# A minibinder against a Spartinivicinus cytoskeletal protein

The target is a polymer-forming cytoskeletal protein from Spartinivicinus, or possibly one domain of it. The site spans a group of strands, a long loop and a helix near the C-terminus. Every structure and binding outcome here is computed, and none is measured.

Target sequence: MWGKAKPKKISVEKHGHTTLIANCTSVAGDITFSGMLQVEGIIKGNVTSTEGEIRLAENGMIEGEIKAPNVVINGKVHGDVFASERLELASKALIEGNVFYNRVEMVMGAQVNGKLEHKANKVAERRKEKEKPVVASKKDQAVSSPALKQQAKAALESAG

Starting binder, 64 residues: QSRVKLFFRPNENGPYAFTMTIERKGGELRMRLDIDSGASEKEKEAADKRFLEMFRLVDELLNQ

The two are predicted to dock like this:
Amino acid sequence: MWGKAKPKKISVEKHGHTTLIANCTSVAGDITFSGMLQVEGIIKGNVTSTEGEIRLAENGMIEGEIKAPNVVINGKVHGDVFASERLELASKALIEGNVFYNRVEMVMGAQVNGKLEHKANKVAERRKEKEKPVVASKKDQAVSSPALKQQAKAALESAG
Amino acid sequence: QSRVKLFFRPNENGPYAFTMTIERKGGELRMRLDIDSGASEKEKEAADKRFLEMFRLVDELLNQ
């Protein structure tokens, strides 16, 4: 009699469940989540996770604060965004508030009507100091408006 | 040719404080900001502001 150790179910998918707030759905209140949260509707409240990822779709809107390690925005946010690991602003993103991030990537079309403020992971800072990114394209600094505009043109042409 | 990296340094002979990467991925043009871990708070603030400024300029050029 043994044979107990048998079957495994599928498993893995698990706990990192996906939660969907569909288009035409409105939630009033604060949300905490784990796994992935996909928002296509409207949330009026704060959205928080310590380990999860939130994705705000093009038709979605959040009125309140977002705080999560991984944040992907393609809809509207009225409030501040705290992305402690990774932030991606897709082409339809519109943030009216301040953005606090560790790593950020913005797709053309995104808008931030507020400030960006970098928040580094303290533990990792020392290790990175010795690796200056030197492999260059060209395009060097410069920072008067006219020079910056020329750099933007050249960069756009080089990127294809 | 699919990626351009711009380096910003506060002093001609000093280390870079931050870099911006402009690249095309999946048909979309996107920008990333990398701030050196040794950057001062002033340099970090400058990086945040200049990233948005450059992003808006590139976006403007795409929409002309």
């Amino acid at each position: 009699m043994w044979g107990k150790a048998k079957p495994k179910k599928i498993s893995v998918e698990k706990h990192g469940h996906t939660t969907l707030i569909a288009n035409c759905t409105s939630v009033a209140g604060d949300i905490t989540f784990s796994g992935m949260l996909q928002v296509e509707g409207i949330i009026k409240g704060n959205v928080t996770s310590t380990e999860g990822e939130i994705r705000l779709a093009e038709n979605g809107m959040i009125e309140g604060e977002i705080k999560a390690p991984n944040v992907v925005i393609n809809g509207k946010v009225h409030g501040d965004v705290f992305a402690s690991e990774r932030l991606e602003l897709a082409s339809k993103a519109l943030i009216e508030g301040n953005v606090f991030y560790n790593r950020v990537e913005m797709v053309m079309g995104a808008q931030v009507n507020g400030k960006l403020e970098h928040k580094a992971n303290k533990v990792a800072e020392r290790r990175k100091e010795k690796e200056k990114p030197v492999v260059a394209s060209k395009k060097d600094q410069a920072v008067s408006s006219p020079a910056l505009k020329q750099q933007a043109k050249a960069a756009l042409e080089s990127a294809g | 040719q699919s990626r351009v990296k711009l380096f910003f340094r506060p002093n001609e002979n000093g280390p870079y404080a931050f870099t911006m990467t402009i690249e095309r991925k999946g048909g979309e043009l996107r920008m990333r900001l990398d701030i050196d871990s040794g950057a001062s708070e002033k340099e970090k603030e400058a990086a945040d502001k200049r990233f948005l400024e450059m992003f808006r300029l590139v976006d403007e050029l795409l929409n002309q």

Each mutant is compared with the reference, the best design so far. Swapped residues belong to the binder, and the residues they contact belong to the target.

## The binder's helix and first strands

We begin with F7M+F55I+D59S. Phe7 rests on Pro133, Phe55 covers Met106, Val107, Met108 and Ala110, and Asp59 hydrogen-bonds to the Gly109 backbone. The modeled complex suggests much looser binding. Met7 only grazes Ala136, Ile55 keeps just the methionines, and Ser59 loses the hydrogen bond. The shorter helix side chains probably cannot span this surface.

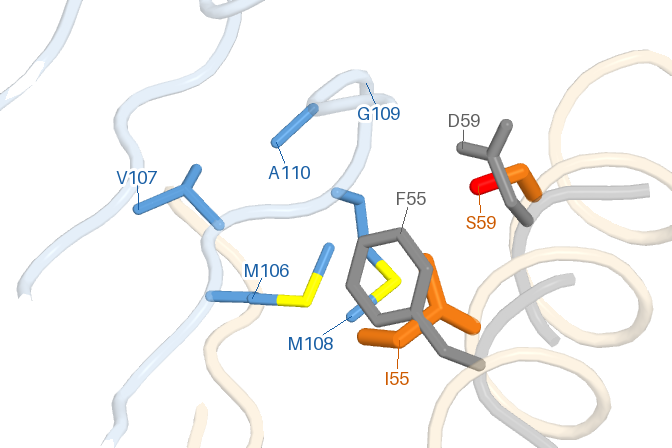
F55I and D59S beside target residues Met106 to Ala110, with old side chains gray, new ones orange and the target blue. Dashes in these pictures mark polar contacts in a single prediction; a bond that most other predictions lack is treated as absent in the text.

F7P+G38S+D59Q revisits the Pro133 and Gly109 contacts and changes Gly38, which has no partner. Predicted recognition equals the reference's. Pro7 and Ser38 make no lasting contact, while Gln59 keeps the Gly109 bond. Apparently that bond needs no charge, and the Phe7 ring is dispensable.

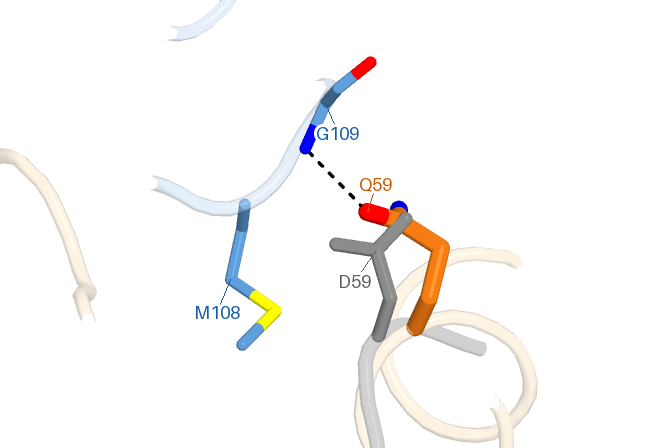
D59Q beside target Met108 and Gly109.

In I22L+K44R+A46L, Ile22 starts out brushing Ala155 and Ala159, Lys44 brushes His118, and Ala46 is free. With these swaps, the target is predicted to be better engaged, and this mutant becomes the reference. The binder repositions, with Leu22 settling against both alanines and Arg44 against His118; Leu46 stays free. Either closer fit could explain the gain.

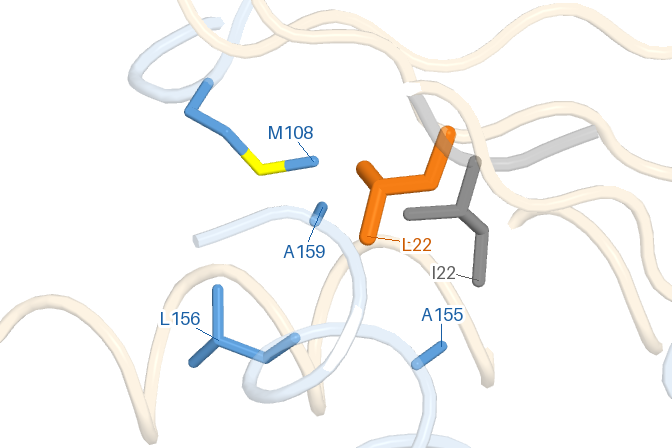
I22L with target Met108, Ala155, Leu156 and Ala159.

R3N+E12Q+D48K changes two noncontacting residues and Asp48, which hydrogen-bonds to Tyr101 and the His118 backbone and lies against Leu116 and Glu117. Judged against the reference, predicted binding is greatly diminished. No reliable bound arrangement emerges, so new contacts cannot be read. Losing Asp48 is the likeliest cause, since lysine cannot accept hydrogen bonds as a carboxylate does.

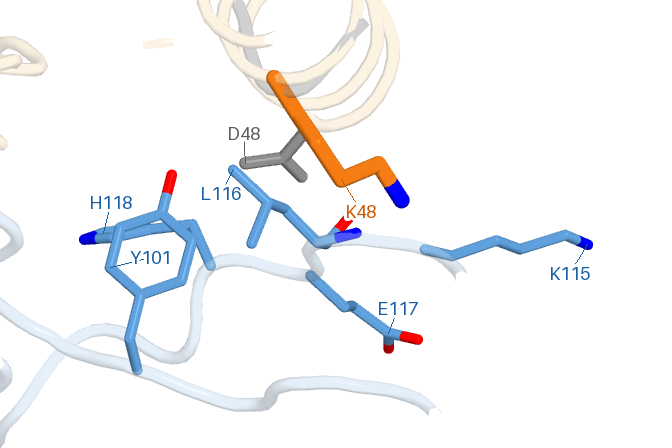
D48K laid onto the reference's pose, with target Tyr101 and Lys115 to His118.

## The paired strands and their surroundings

Q1D+R3D+L33F alters the free Gln1 and Arg3, along with Leu33, whose backbone pairs with Val104. Predicted affinity falls steeply. Phe33 keeps the pairing and leans on Tyr101 and Val104, but the binder moves and its Arg30 loses packing against Glu105. The ring may be too bulky, though the noncontacting aspartates could also matter.

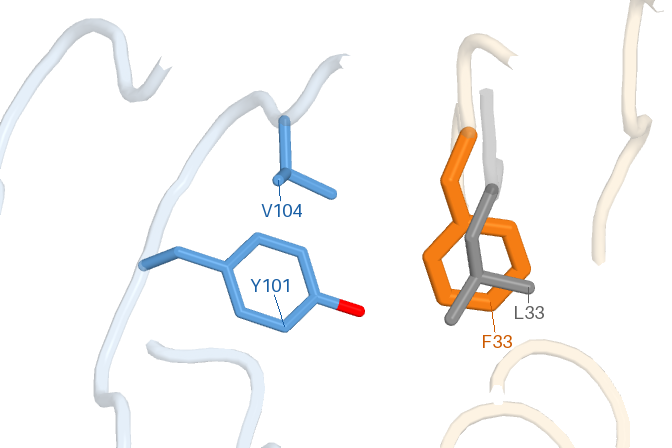
L33F beside target Tyr101 and Val104.

In E28I+L61W, the outgoing Glu28 touches Val107, and Leu61 touches Ala152 and Lys153. The mutant is predicted to associate less readily. Ile28 retains Val107, while Trp61 trades Ala152 for Leu156 and the binder is displaced. The indole may be too large to sit close against this helix.

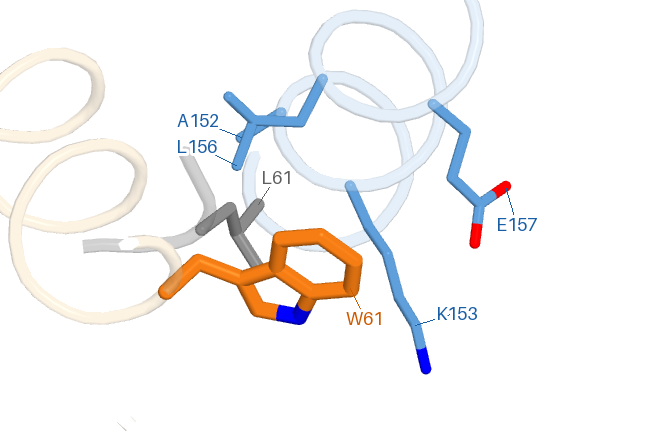
L61W with target Ala152, Lys153, Leu156 and Glu157.

L33V+F51W changes the strand-pairing Leu33 and Phe51, which nestles among Val104, Met106 and Leu116. The model suggests far weaker binding. Val33 still pairs and Trp51 adds a hydrogen bond to Tyr101, yet the binder slides and its Leu52 leaves Met106. Tryptophan plausibly overfills the hollow, although valine may share the blame.

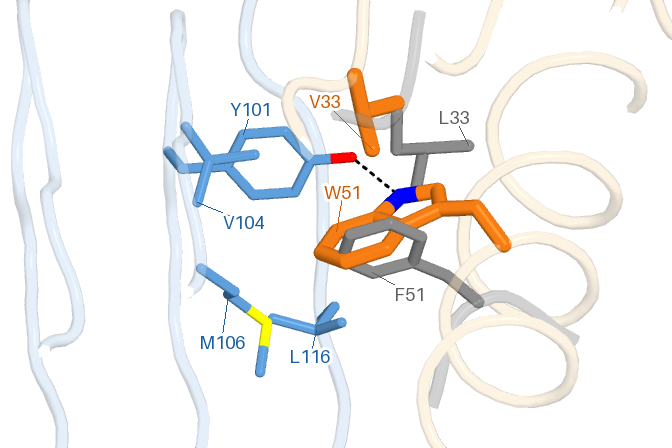
F51W and L33V with target Tyr101, Val104, Met106 and Leu116.

## The loops and the sheet-facing surface

R9Y+D59Q replaces the unengaged Arg9 and Asp59, which now touches Met108 as well as bonding to Gly109. Predicted recognition improves, and this mutant becomes the reference. Gln59 keeps the bond, and Tyr9 skims Glu131, Pro133 and Ser137 to Lys139. The earlier Gln59 mutant was neutral, which hints at the tyrosine, but such faint contacts explain little.

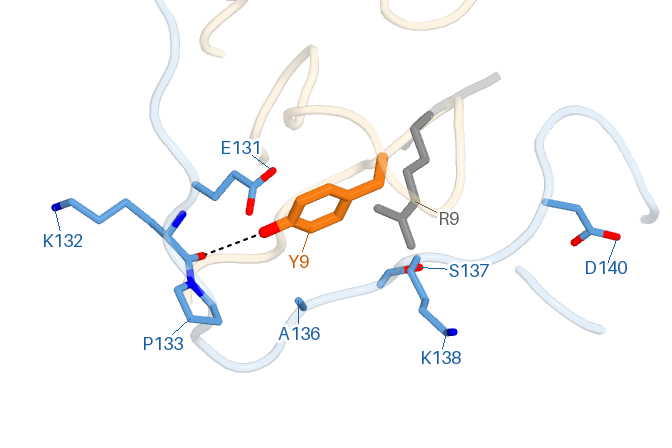
R9Y along the target loop from Glu131 to Asp140.

Next is F7L+R30K+F51A. Phe7 now pairs by backbone with Ser137, Arg30 forms salt bridges to Glu88 and Glu105, and Phe51 fills its hydrophobic hollow. The modeled mutant engages the target less well. Leu7 disengages, Lys30 keeps only Val107, and Ala51 just reaches Leu116. The lost salt bridges and the emptied hollow are both plausible costs.

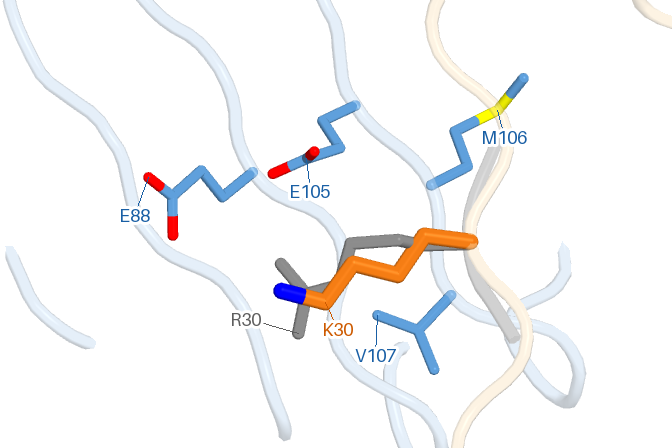
R30K with target Glu88, Glu105, Met106 and Val107.

In F7P+Y16P+S37E, Phe7 starts paired with Ser137, Tyr16 lies on Glu131, and Ser37 grazes Ala124 and Glu125. The swaps confer essentially no change in predicted binding. Neither proline holds the target, Glu37 brushes Ala124, and the binder's Glu41 gains a salt bridge to Arg126. These loop contacts seem expendable or easily replaced.

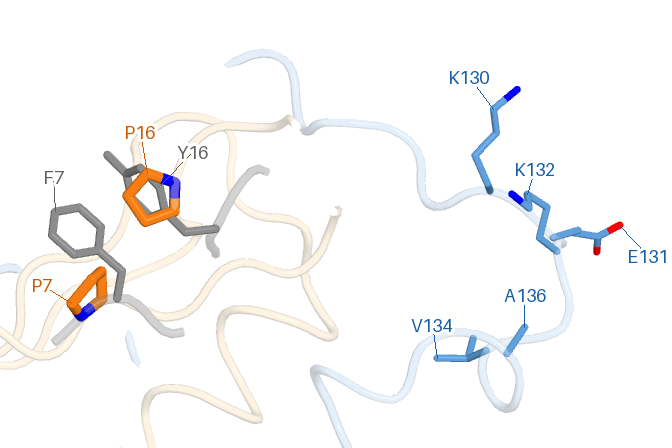
F7P and Y16P near target Lys130, Glu131, Lys132, Val134 and Ala136.

F51Y+R56H changes the ring in the hollow and Arg56, which hydrogen-bonds to the Val112 backbone. Computed affinity stays about level. Tyr51 preserves the packing and bonds to the Met106 backbone, while His56 lets go. The hollow evidently accepts a hydroxyl, and the new bond may offset the lost one.

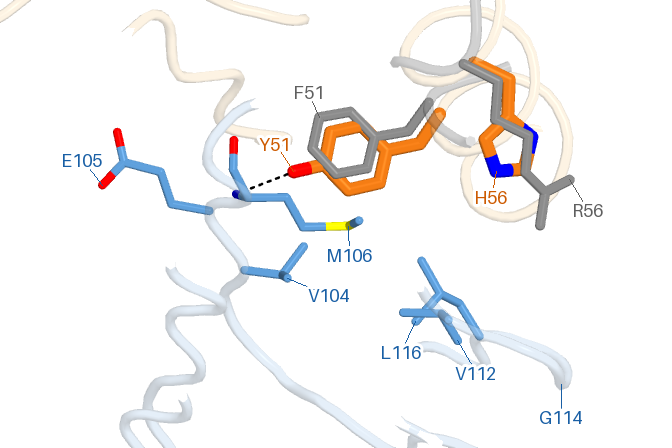
F51Y and R56H with target Val104 to Met106, Val112, Gly114 and Leu116.

## Along the binder's helix

In K5L+L46E+E53A, Lys5 initially skims Val134 and Val135, Leu46 is free, and Glu53 lies against Leu148. The mutant is expected to associate less readily. Leu5 and Glu46 find no partner, Ala53 only grazes Val143, and the binder's Arg50 and Leu57 also leave Leu148. Uncovering that leucine is a likely cost.

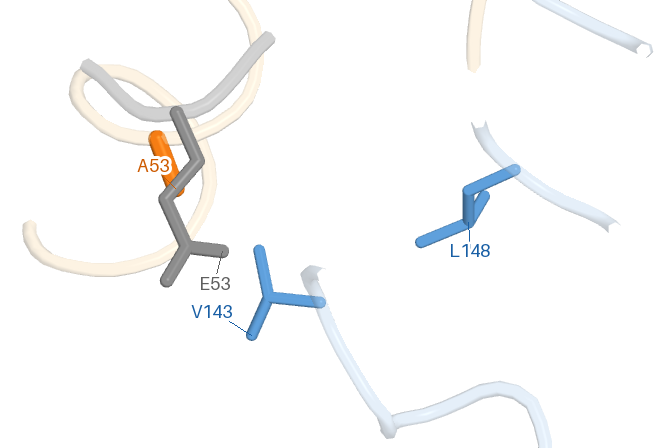
E53A with target Val143 and Leu148.

R50Y+L57Y replaces two residues resting on Leu148, with Leu57 also touching Lys149. The modeled complex suggests looser binding. Tyr50 keeps Leu148 and bonds to the Val143 backbone, but Tyr57 retains only Lys149. The binder's Val4, Leu6 and Leu22 also lose contacts with the target helix, so the rings may push it out of place.

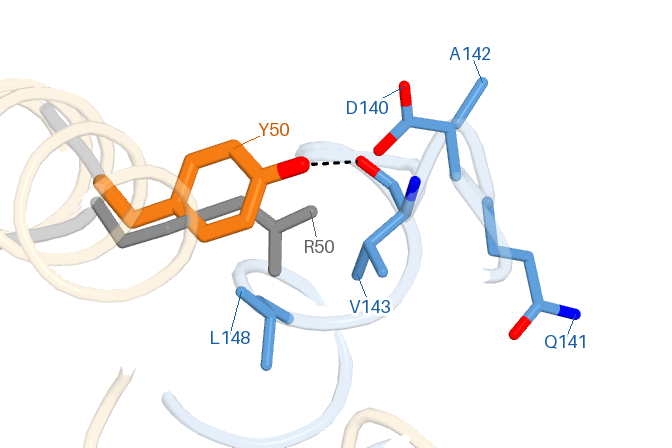
R50Y with target Asp140 to Val143 and Leu148.

R50L+F55L+V58A shrinks Arg50 on Leu148, Phe55 over Met106 to Ala110, and Val58 between Met108 and Ala152. Predicted recognition is far poorer. The binder reorients, with Leu50 detached, Leu55 holding only Met106 and Ala58 only Met108. As with Ile55, a smaller side chain probably leaves this surface underpacked, though no swap is tested alone.

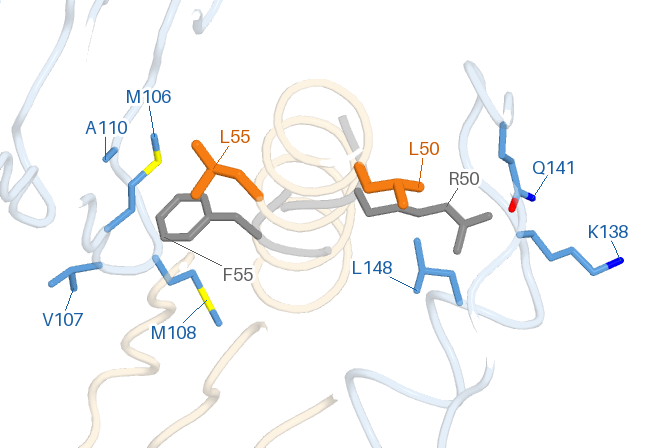
F55L and R50L with target Met106 to Met108, Ala110, Lys138, Gln141 and Leu148.

R44P+R56H replaces the arginines that contact His118 and Val112. Modeled engagement is much worse. Both contacts vanish and the binder moves. Since His56 was tolerated alongside Tyr51, suspicion falls on proline, which can disrupt a helix.

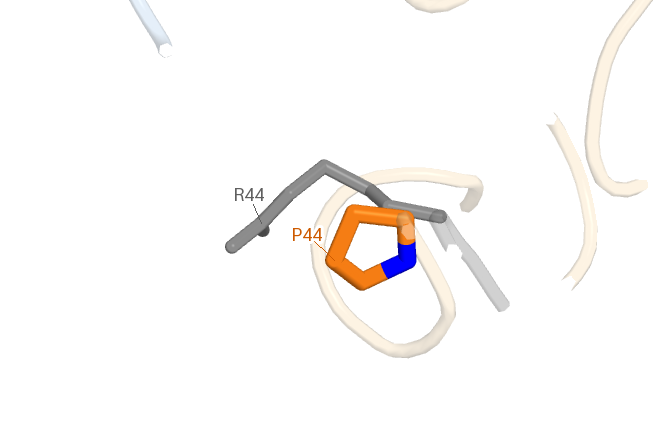
R44P, with the old binder laid onto the new pose and no target residue near enough to draw.

In K5M+Y9D+L57E, Lys5 and Tyr9 start in light contact with the long loop, and Leu57 lies on Leu148 and Lys149. Predicted binding is diminished. Met5 and Asp9 lose the loop, while Glu57 keeps both partners. Placing a charge against Leu148 may hurt, as may losing the tyrosine.

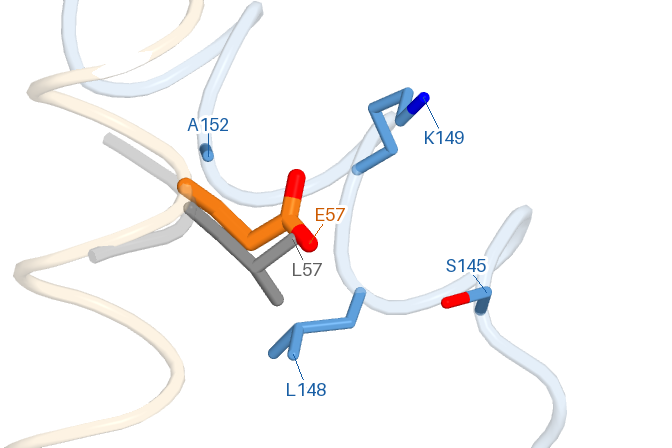
L57E with target Ser145, Leu148, Lys149 and Ala152.

## The whole interface

The best design carries R9Y+I22L+K44R+A46L+D59Q. It is predicted to bind better than the start, with a confidently modeled interface.

Final binder: QSRVKLFFYPNENGPYAFTMTLERKGGELRMRLDIDSGASEKERELADKRFLEMFRLVQELLNQ

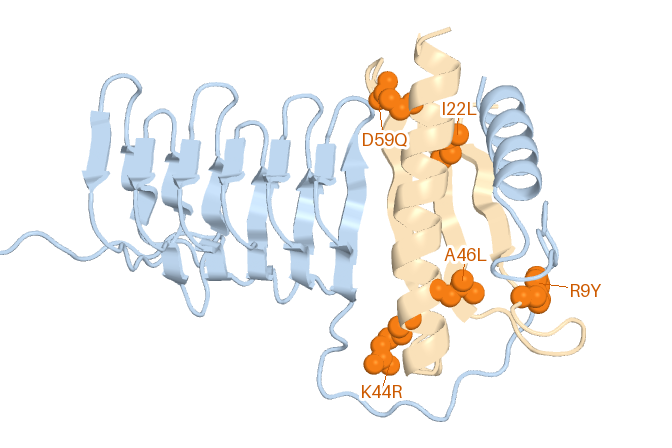
The final complex, with the target pale blue, the binder pale orange and the changed side chains as orange spheres.

The predictions favor a binder strand, residues 29 to 33, paired with target Val104 to Met108, with leucine at 33 and Arg30 bridging to target Glu88 and Glu105. On the binder's helix, they favor Phe or Tyr at 51 and Phe at 55 over the target's methionine-rich patch. Around these sit Arg44 on target His118, Asp48 bonding to target Tyr101, and Gln or Asp at 59 reaching target Gly109.

Against the target's helix, they favor moderate aliphatic side chains at binder positions 22, 57, 58 and 61, with Arg50 and Glu53 covering target Leu148. Tyr9 is worth keeping, while positions 7, 16 and 37 look permissive.

Although these inferences all come from combined swaps, the predictions argue against charge reversal at 48, tryptophan at 51 or 61, smaller side chains at 51 or 55, and proline at 44.